# A nanobody against a bacterial TfoX C-terminal domain

A methionine sits on a helix in the middle of this site, its greasy side chain surrounded by arginines and glutamates. The target is a bacterial TfoX C-terminal domain-containing protein, and the binder is a nanobody. Every structure and outcome here was computed, with designs judged on their predicted interfaces rather than by experiment.

Target sequence: MRDKSAHLGSCIEKETAMLNIGPTSRTWLAEVGIATVEDLRRAGVVTVWRMVKERQPKATLNLLWGLEGAATGRDWRAIDTARKAELKQAALRM

Starting nanobody: QVQLVESGGGVVQAGGSLRLSCAASGSDSIIVRWAWYRQAPGNVRRLVAAIFSDIPLTNYEDSVRGRFTISRDNAENTVSLQMNSLKPEDTAIYYCNVFLYDLVEGRYRRSWGQGTQVTVSS

Folding the sequences together gives this model.
């Protein structure tokens, strides 16, 4: 059984830009243990946002949109209103 | 409330090894992620390693990758950090941390241990 998610993710995902995620946000993700898009997908966008928010009160729902975009390979501006409402509800209920 | 008790710190020569342990006690919480952070004098507390409770996801700070190994035992509610090939720059207070869902309060929160000193002399 292969337990190399961090190493595999760092090698492969470094060749793939983390769409929608700027340098400050990437630092916040690293500080909670998320280095790559694959890490983000495995841990779940809402869970990751909650981990960041608990550590960084300045984190906003804009980050949540960015994480969803990165996880799905889409620009955050392309995420429709209904999907944003679903993500917001899930994040705030947690 | 979850209580975290760290152990295993101490003084060691460069090139040596230490194993840190952290036990979580308390009731009615679901631990999502274990982590070790460290804080050197004059610096901010920074992530060293993280391991998730229910998925095969671990991550390490670049400077410790290949030298440190984080592991968990869900049945014993513990996390460990095996630190090999220690260097003077690894000297810091090491803190156990959890991100959890508190079933009593119905919310996510974090919890910290009190810290354990690791000193690596050259």
């Amino acid at each position: 059984m292969r337990d190399k998610s961090a190493h595999l993710g760092s090698c492969i995902e470094k060749e793939t830009a983390m769409l929608n995620i700027g340098p400050t946000s990437r630092t916040w993700l690293a500080e909670v243990g998320i280095a790559t898009v694959e890490d983000l997908r495995r841990a779940g966008v809402v869970t990751v946002w909650r981990m960041v928010k608990e550590r960084q009160p300045k984190a906003t729902l804009n980050l949540l949109w960015g994480l969803e975009g990165a996880a799905t390979g889409r620009d955050w501006r392309a995420i429709d209103t209904a999907r944003k409402a679903e993500l917001k509800q899930a994040a705030l209920r947690m | 409330q979850v209580q975290l008790v760290e152990s295993g710190g101490g003084v060691v020569q460069a090139g040596g090894s230490l194993r840190l342990s952290c036990a979580a006690s308390g009731s009615d919480s679901i631990i999502v992620r274990w982590a070790w952070y460290r804080q050197a004098p004059g610096n901010v507390r920074r992530l060293v390693a993280a391991i998730f409770s229910d998925i095969p996801l671990t991550n390490y700070e670049d400077s410790v990758r290949g030298r440190f190994t984080i592991s968990r035992d869900n049945a014993e509610n513990t996390v460990s950090l095996q630190m090999n090939s220690l260097k003077p720059e690894d000297t810091a207070i090491y803190y156990c941390n959890v991100f959890l869902y508190d079933l009593v309060e119905g919310r996510y929160r974090r919890s910290w241990g009190q810290g354990t000193q690791v000193t690596v002399s050259s």

Numbering runs sequentially along each chain, with no antibody scheme. At the start, the binder's Arg33, Phe52 and Phe99 all packed against that methionine, target Met51. CDR2 lay along target Gly33, Ile34, Asp39, Arg42 and Ala43, while CDR3 reached Arg50, Glu54 and Met94. Framework residues met target Glu31 and Arg55. Each candidate was built on the baseline, meaning the best design so far, and compared with it.

## CDR2 and CDR3 on either side of Met51

P56D/F99N scored far below the starting design. Binder Pro56 in CDR2 had only grazed target Arg42, but Phe99 in CDR3 had rested on Arg50, Met51 and Glu54. The candidate had no reliable pose. A small amide probably could not replace the ring's broad surface, though removing proline may also have loosened CDR2.

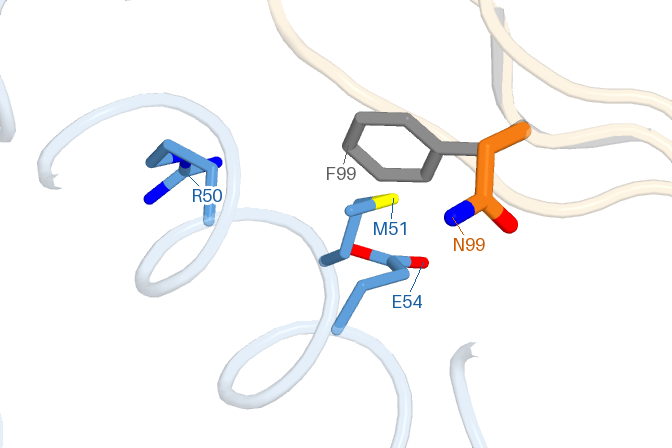
F99N overlaid on the baseline pose by target Arg50, Met51 and Glu54, with the old side chain gray, the new one orange and target residues blue. Dashes in these pictures mark polar contacts in a single prediction; the text follows the consensus of the predictions, so the two can differ.

N59D/Y108F also underperformed badly in silico. Binder Asn59 in CDR2 had hydrogen-bonded to target Asp39 and the Gly33 backbone, and Tyr108 in CDR3 had leaned on Met94. No convincing complex emerged. Aspartate lacks asparagine's hydrogen-bond donor and would face another acid, making it the likelier culprit.

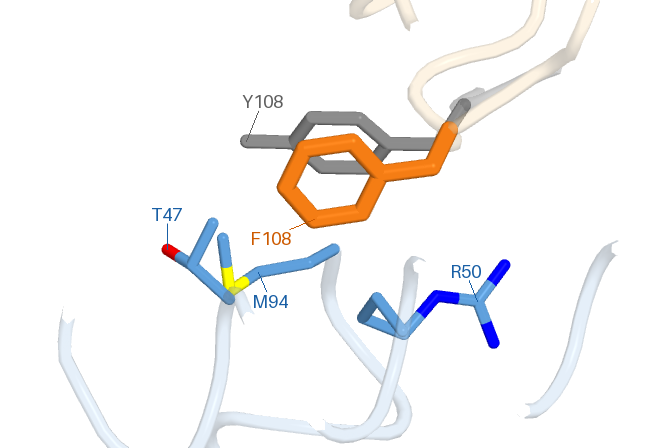
Y108F overlaid on the baseline pose near target Thr47, Arg50 and Met94.

Y108D/R110W scored far above the baseline and replaced it. Binder Asp108 gave up the tyrosine's contact with target Met94, packing on Arg50 and forming salt bridges with both Arg50 and Arg93. Arg110, also in CDR3, had packed on Glu54 and hydrogen-bonded to its backbone. Trp110 spread across target Val32, Met51 and Glu54 and bonded to the Met51 backbone instead.

Binder Leu57 also gained a contact with target Arg42, and Tyr101 with Arg93. An acid between two arginines and a large ring over nonpolar surface both make chemical sense, but their shares of the gain could not be separated.

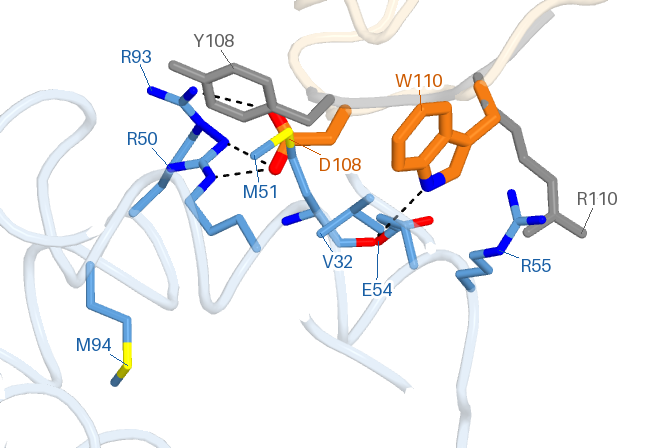
R110W and Y108D among target Val32, Arg50, Met51, Glu54, Arg55, Arg93 and Met94.

With F99E/W110Y, the design fell far below the new baseline. Both original binder rings had covered target Met51 and Glu54, and the model could not place the candidate with confidence. Glutamate would bring a charge against the methionine and close to another acid, while tyrosine offers less surface than tryptophan.

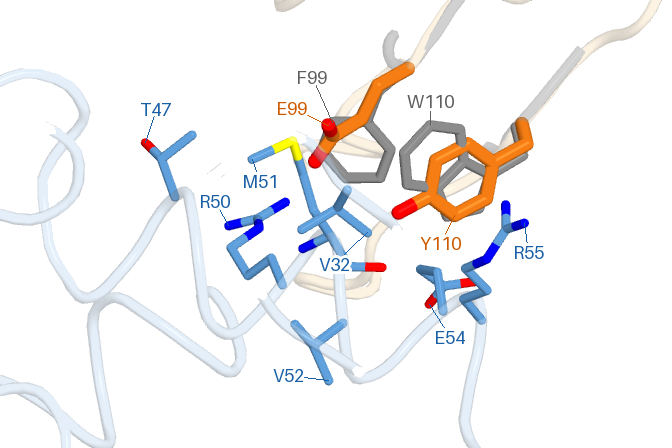
W110Y and F99E overlaid on the baseline pose around target Val32, Arg50, Met51 and Glu54.

I55E/D108Q underperformed by a wide margin. Binder Ile55 in CDR2 had packed on target Arg42 and Ala43, and Asp108 had held two salt bridges, which neutral glutamine cannot form. No dependable pose remained. Glutamate near Arg42 looks attractive on paper, but it may have spoiled a contact that relied on nonpolar packing.

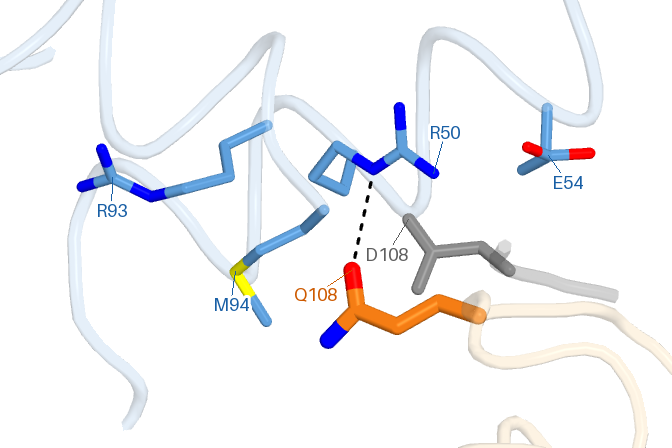
D108Q beside target Arg50, Glu54, Arg93 and Met94.

F99D/W110K landed far below the baseline too. Two charged groups replaced the binder rings over target Met51, and the predicted arrangement became uncertain. Covering a methionine with charges would mean stripping water from them for little return.

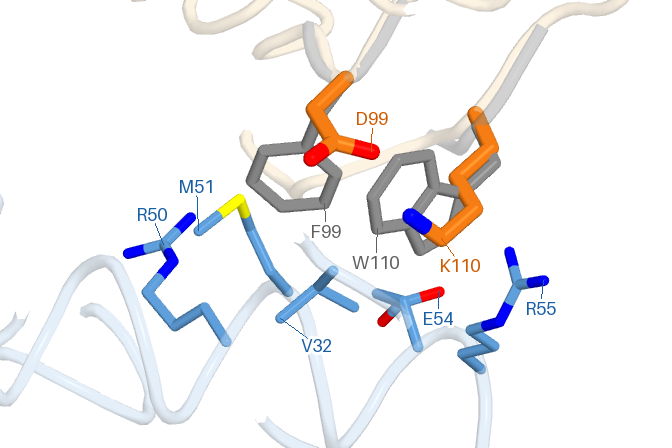
W110K and F99D overlaid on the baseline pose by target Val32, Arg50, Met51, Glu54 and Arg55.

D108Q/W110I scored about level with the baseline, which was kept. Binder Gln108 still packed on target Arg50 but made no salt bridges, and Ile110 touched only Glu54. The Leu57–Arg42 and Tyr101–Arg93 contacts disappeared as well.

Meanwhile binder Leu47 picked up packing and a backbone hydrogen bond with target Glu31, and Trp112 met Arg55, perhaps compensating. Neither Asp108 nor Trp110 was therefore indispensable. Since D108Q was tolerated here, I55E became the stronger suspect in the earlier pairing.

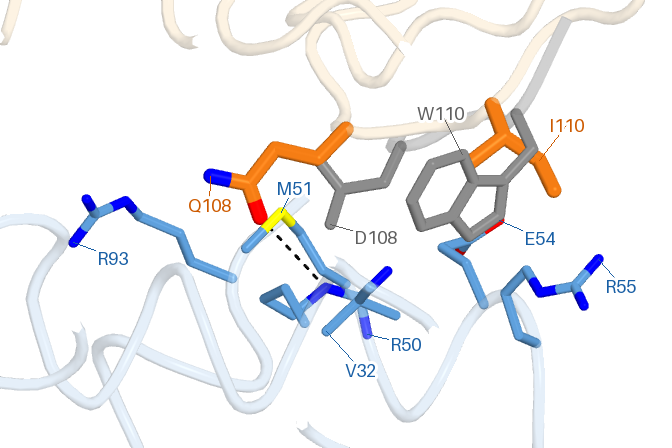
W110I and D108Q near target Val32, Arg50, Met51, Glu54 and Arg93.

F52Y/W110F heavily underperformed the baseline. Binder Phe52 in CDR2 had nestled against target Ile34, Ala43 and Met51, whereas Tyr52 kept only Ala43. Phe110 packed on Met51, Glu54 and Arg55, without the Val32 contact or backbone hydrogen bond. The pose shifted, breaking binder Ile55's contact with Ala43 and Asn59's bond to Gly33. Given that isoleucine had been tolerated at 110, the extra hydroxyl at 52 may have been too much for a snug, nonpolar spot.

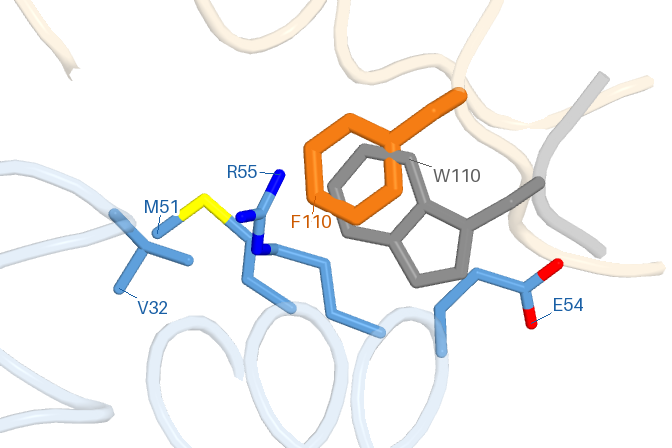
W110F against target Val32, Met51, Glu54 and Arg55.

## CDR1 and the helix carrying Thr47 and Met51

V32F/D108P came in far below the baseline. The binder's own Val32, in CDR1, had just brushed target Thr47, while Asp108 had bridged Arg50 and Arg93. The candidate had no trustworthy pose. Phenylalanine may have crowded the interface, or proline may have distorted CDR3 besides removing the charge.

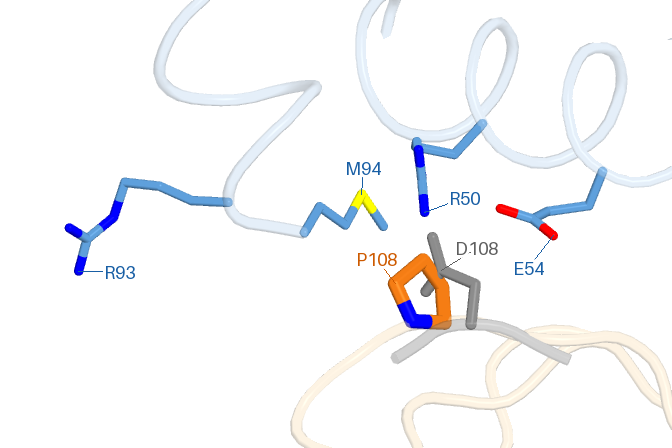
D108P near target Arg50, Glu54, Arg93 and Met94.

S29F/R33Q outperformed the baseline in silico and was carried forward. Both swaps were in CDR1, where position 29 made no consistent target contact before or after. Binder Arg33 had hydrogen-bonded to the backbone of target Val32 in the starting design, but by now only packed on Met51. Gln33 made both contacts, and binder Tyr37 gained a hydrogen bond to target Arg55.

A shorter, neutral donor plausibly suits this arginine-rich surface, although an indirect contribution from Phe29 could not be excluded.

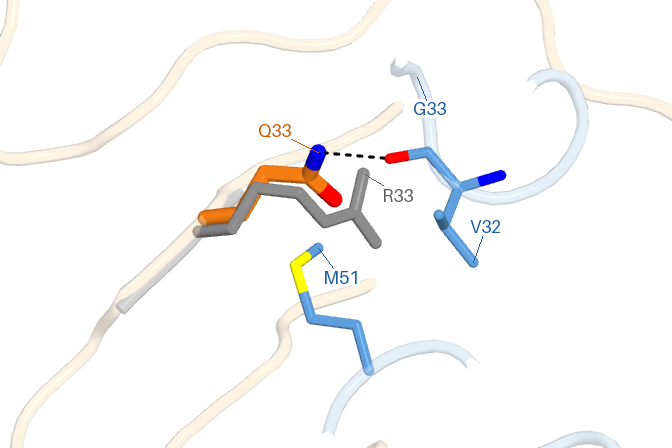
R33Q beside target Val32, Gly33 and Met51.

## The Arg50 to Arg55 stretch

N97D/F99G scored far below this updated baseline. Binder Asn97, at the base of CDR3, had only skimmed target Arg55. Glycine removed all the side-chain surface that Phe99 had laid on Arg50, Met51 and Glu54, and no reliable complex was predicted. Any attraction between Asp97 and Arg55 apparently could not make up for it.

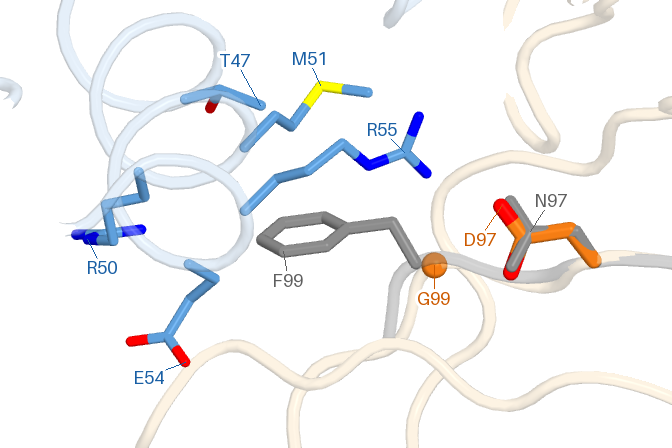
F99G and N97D overlaid on the baseline pose along target Arg50, Met51, Glu54 and Arg55.

A large drop in score also followed F99R/W110Y. In the baseline, binder Phe99 and Trp110 shared target Met51 and Glu54, with Trp110 now reaching Arg55 too. The candidate never settled into a credible pose. Arginine might have paired with Glu54, but it would also have approached Arg50 and covered the methionine poorly.

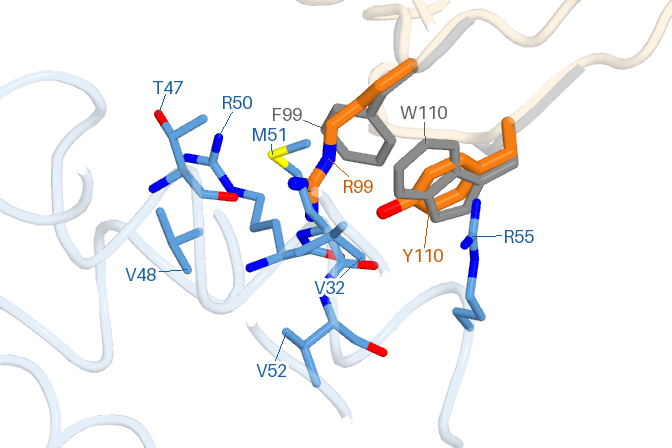
F99R and W110Y overlaid on the baseline pose near target Val32, Arg50, Met51 and Arg55.

## From Arg42 across to Arg93

I55F/Y101I underperformed the baseline. Binder Ile55 had by then been packing only on target Arg42, and Phe55 added Ala43. In CDR3, however, Ile101 lost the contact that Tyr101 had made with Arg93. A flat ring can lie along an arginine in a way isoleucine cannot, though the bulkier residue at 55 may also have cost something.

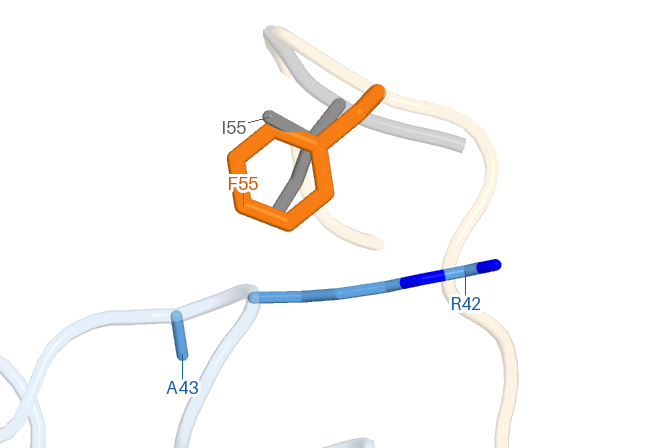
I55F against target Arg42 and Ala43.

Y101R/G106L neither gained nor lost appreciably, so the baseline stayed. Binder Arg101 gave up the packing on target Arg93 and sat near the like-charged Arg50. CDR3 position 106 went from grazing Arg93 to grazing Met94, and Asp108 lost its salt bridge to Arg93. The contacts do not explain the level result, but it suggests that the Arg93 edge was negotiable.

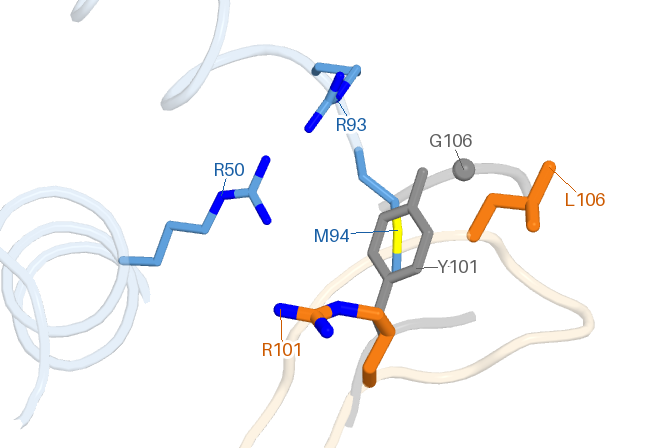
Y101R and G106L near target Arg50, Arg93 and Met94.

F52L/F99L scored far below the baseline. Binder Phe52 had covered target Ile34, Ala43 and Met51, and Phe99 had covered Arg50, Met51 and Glu54. With two leucines, the model found no confident placement. Hydrophobicity alone seemed insufficient, so ring size or flatness probably mattered at one or both positions.

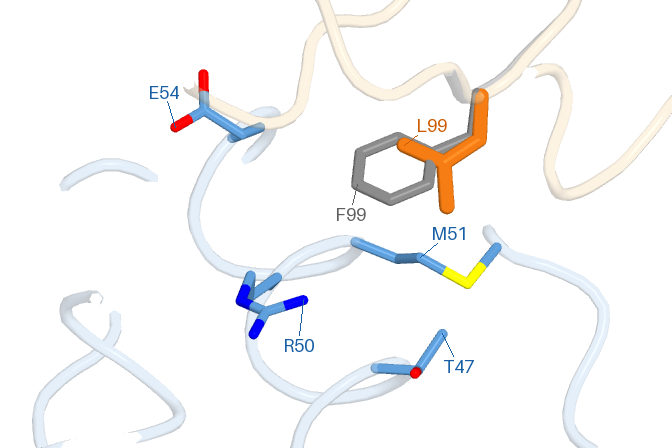
F99L overlaid on the baseline pose by target Thr47, Arg50, Met51 and Glu54.

N97K/D108E underperformed sharply in silico. Binder Glu108 preserved both salt bridges, though not aspartate's packing on target Arg50. Lys97 put a positive charge close to target Arg55, which Asn97 had hardly touched, and Arg55 lost its contacts with binder Tyr37 and Trp110. Repulsion there seems the better explanation.

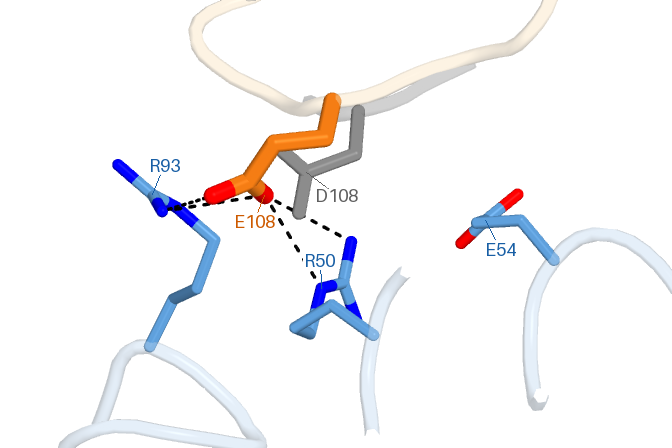
D108E with target Arg50, Glu54 and Arg93.

Y101G/G106I ended up far below the baseline. Binder Tyr101 had packed on target Arg93 and Gly106 had brushed it, but neither replacement held a contact. Binder Asp102 moved in to pack on Arg93 and took over the salt bridge from Asp108. Because losing the tyrosine had been tolerated once, altered loop shape from relocating a glycine may have been the larger problem.

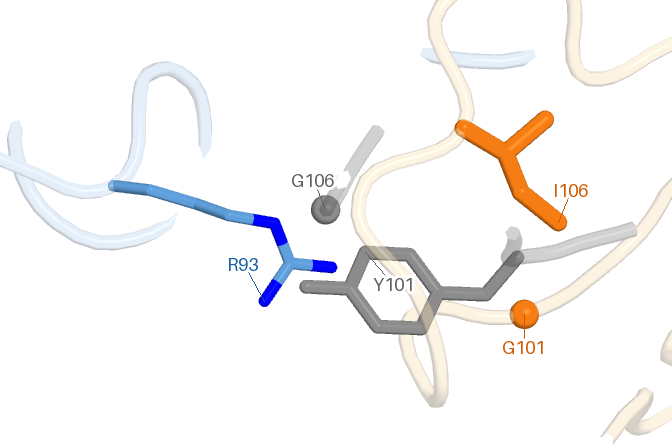
Y101G and G106I near target Arg93.

I55N/L57S scored below the baseline. Binder Asn55 made only glancing contact with target Arg42, where isoleucine had packed. Ser57 still touched Arg42 but lost leucine's contact with Asp39. These charged target residues apparently offered useful packing surface along their carbon chains, which the smaller polar pair covered less well.

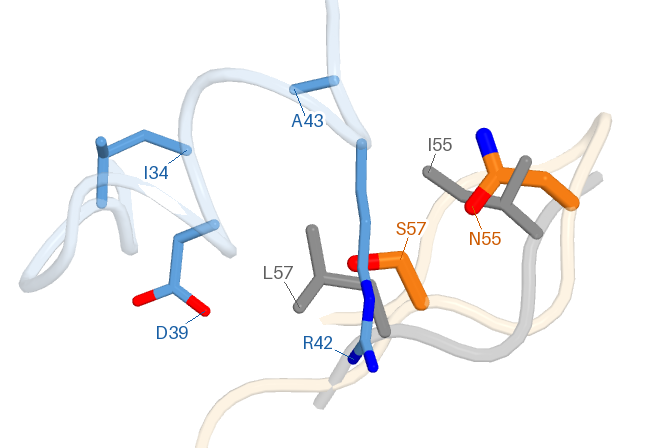
L57S and I55N beside target Ile34, Asp39, Arg42 and Ala43.

## The whole interface

The best design carried S29F/R33Q/Y108D/R110W. It scored far above the starting nanobody and had a confidently predicted interface.

Final nanobody: QVQLVESGGGVVQAGGSLRLSCAASGSDFIIVQWAWYRQAPGNVRRLVAAIFSDIPLTNYEDSVRGRFTISRDNAENTVSLQMNSLKPEDTAIYYCNVFLYDLVEGRDRWSWGQGTQVTVSS

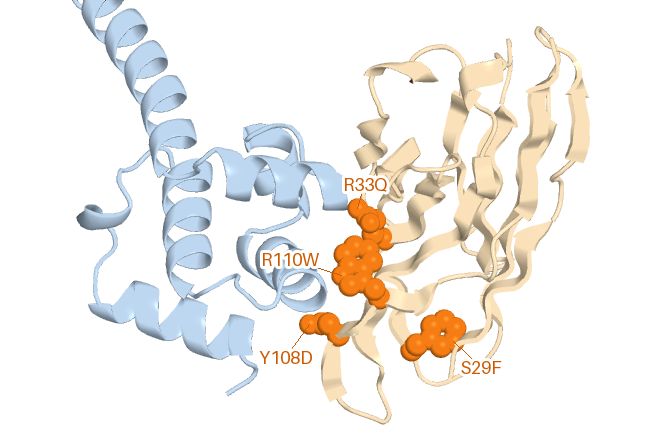
The final complex, with the target pale blue, the binder pale orange and side chains that differ from the start shown as orange spheres.

The predictions favor aromatic cover around target Met51, with binder Phe52 toward Ile34 and Ala43, and Phe99 toward Arg50 and Glu54. Every candidate that changed either ring scored far lower, though always with a second swap alongside. Trp110 paired with Asp108 extended that cover and engaged Arg50 and Arg93, but Ile110 with Gln108 scored comparably.

Around this core, the models favor neutral hydrogen-bonding groups: binder Gln33 for the target's Val32 backbone, Tyr37 for the Glu31 backbone and Arg55, and Asn59 for the Gly33 backbone and Asp39. Aliphatic side chains at binder positions 55 and 57 suit the Asp39 and Arg42 flank, while Tyr101 supplies a less critical contact with Arg93.

For predicted binding, the changes to avoid are small or charged residues at binder position 99, a hydroxyl at 52, an acid at 55 or 59, and a positive charge at 97 facing target Arg55.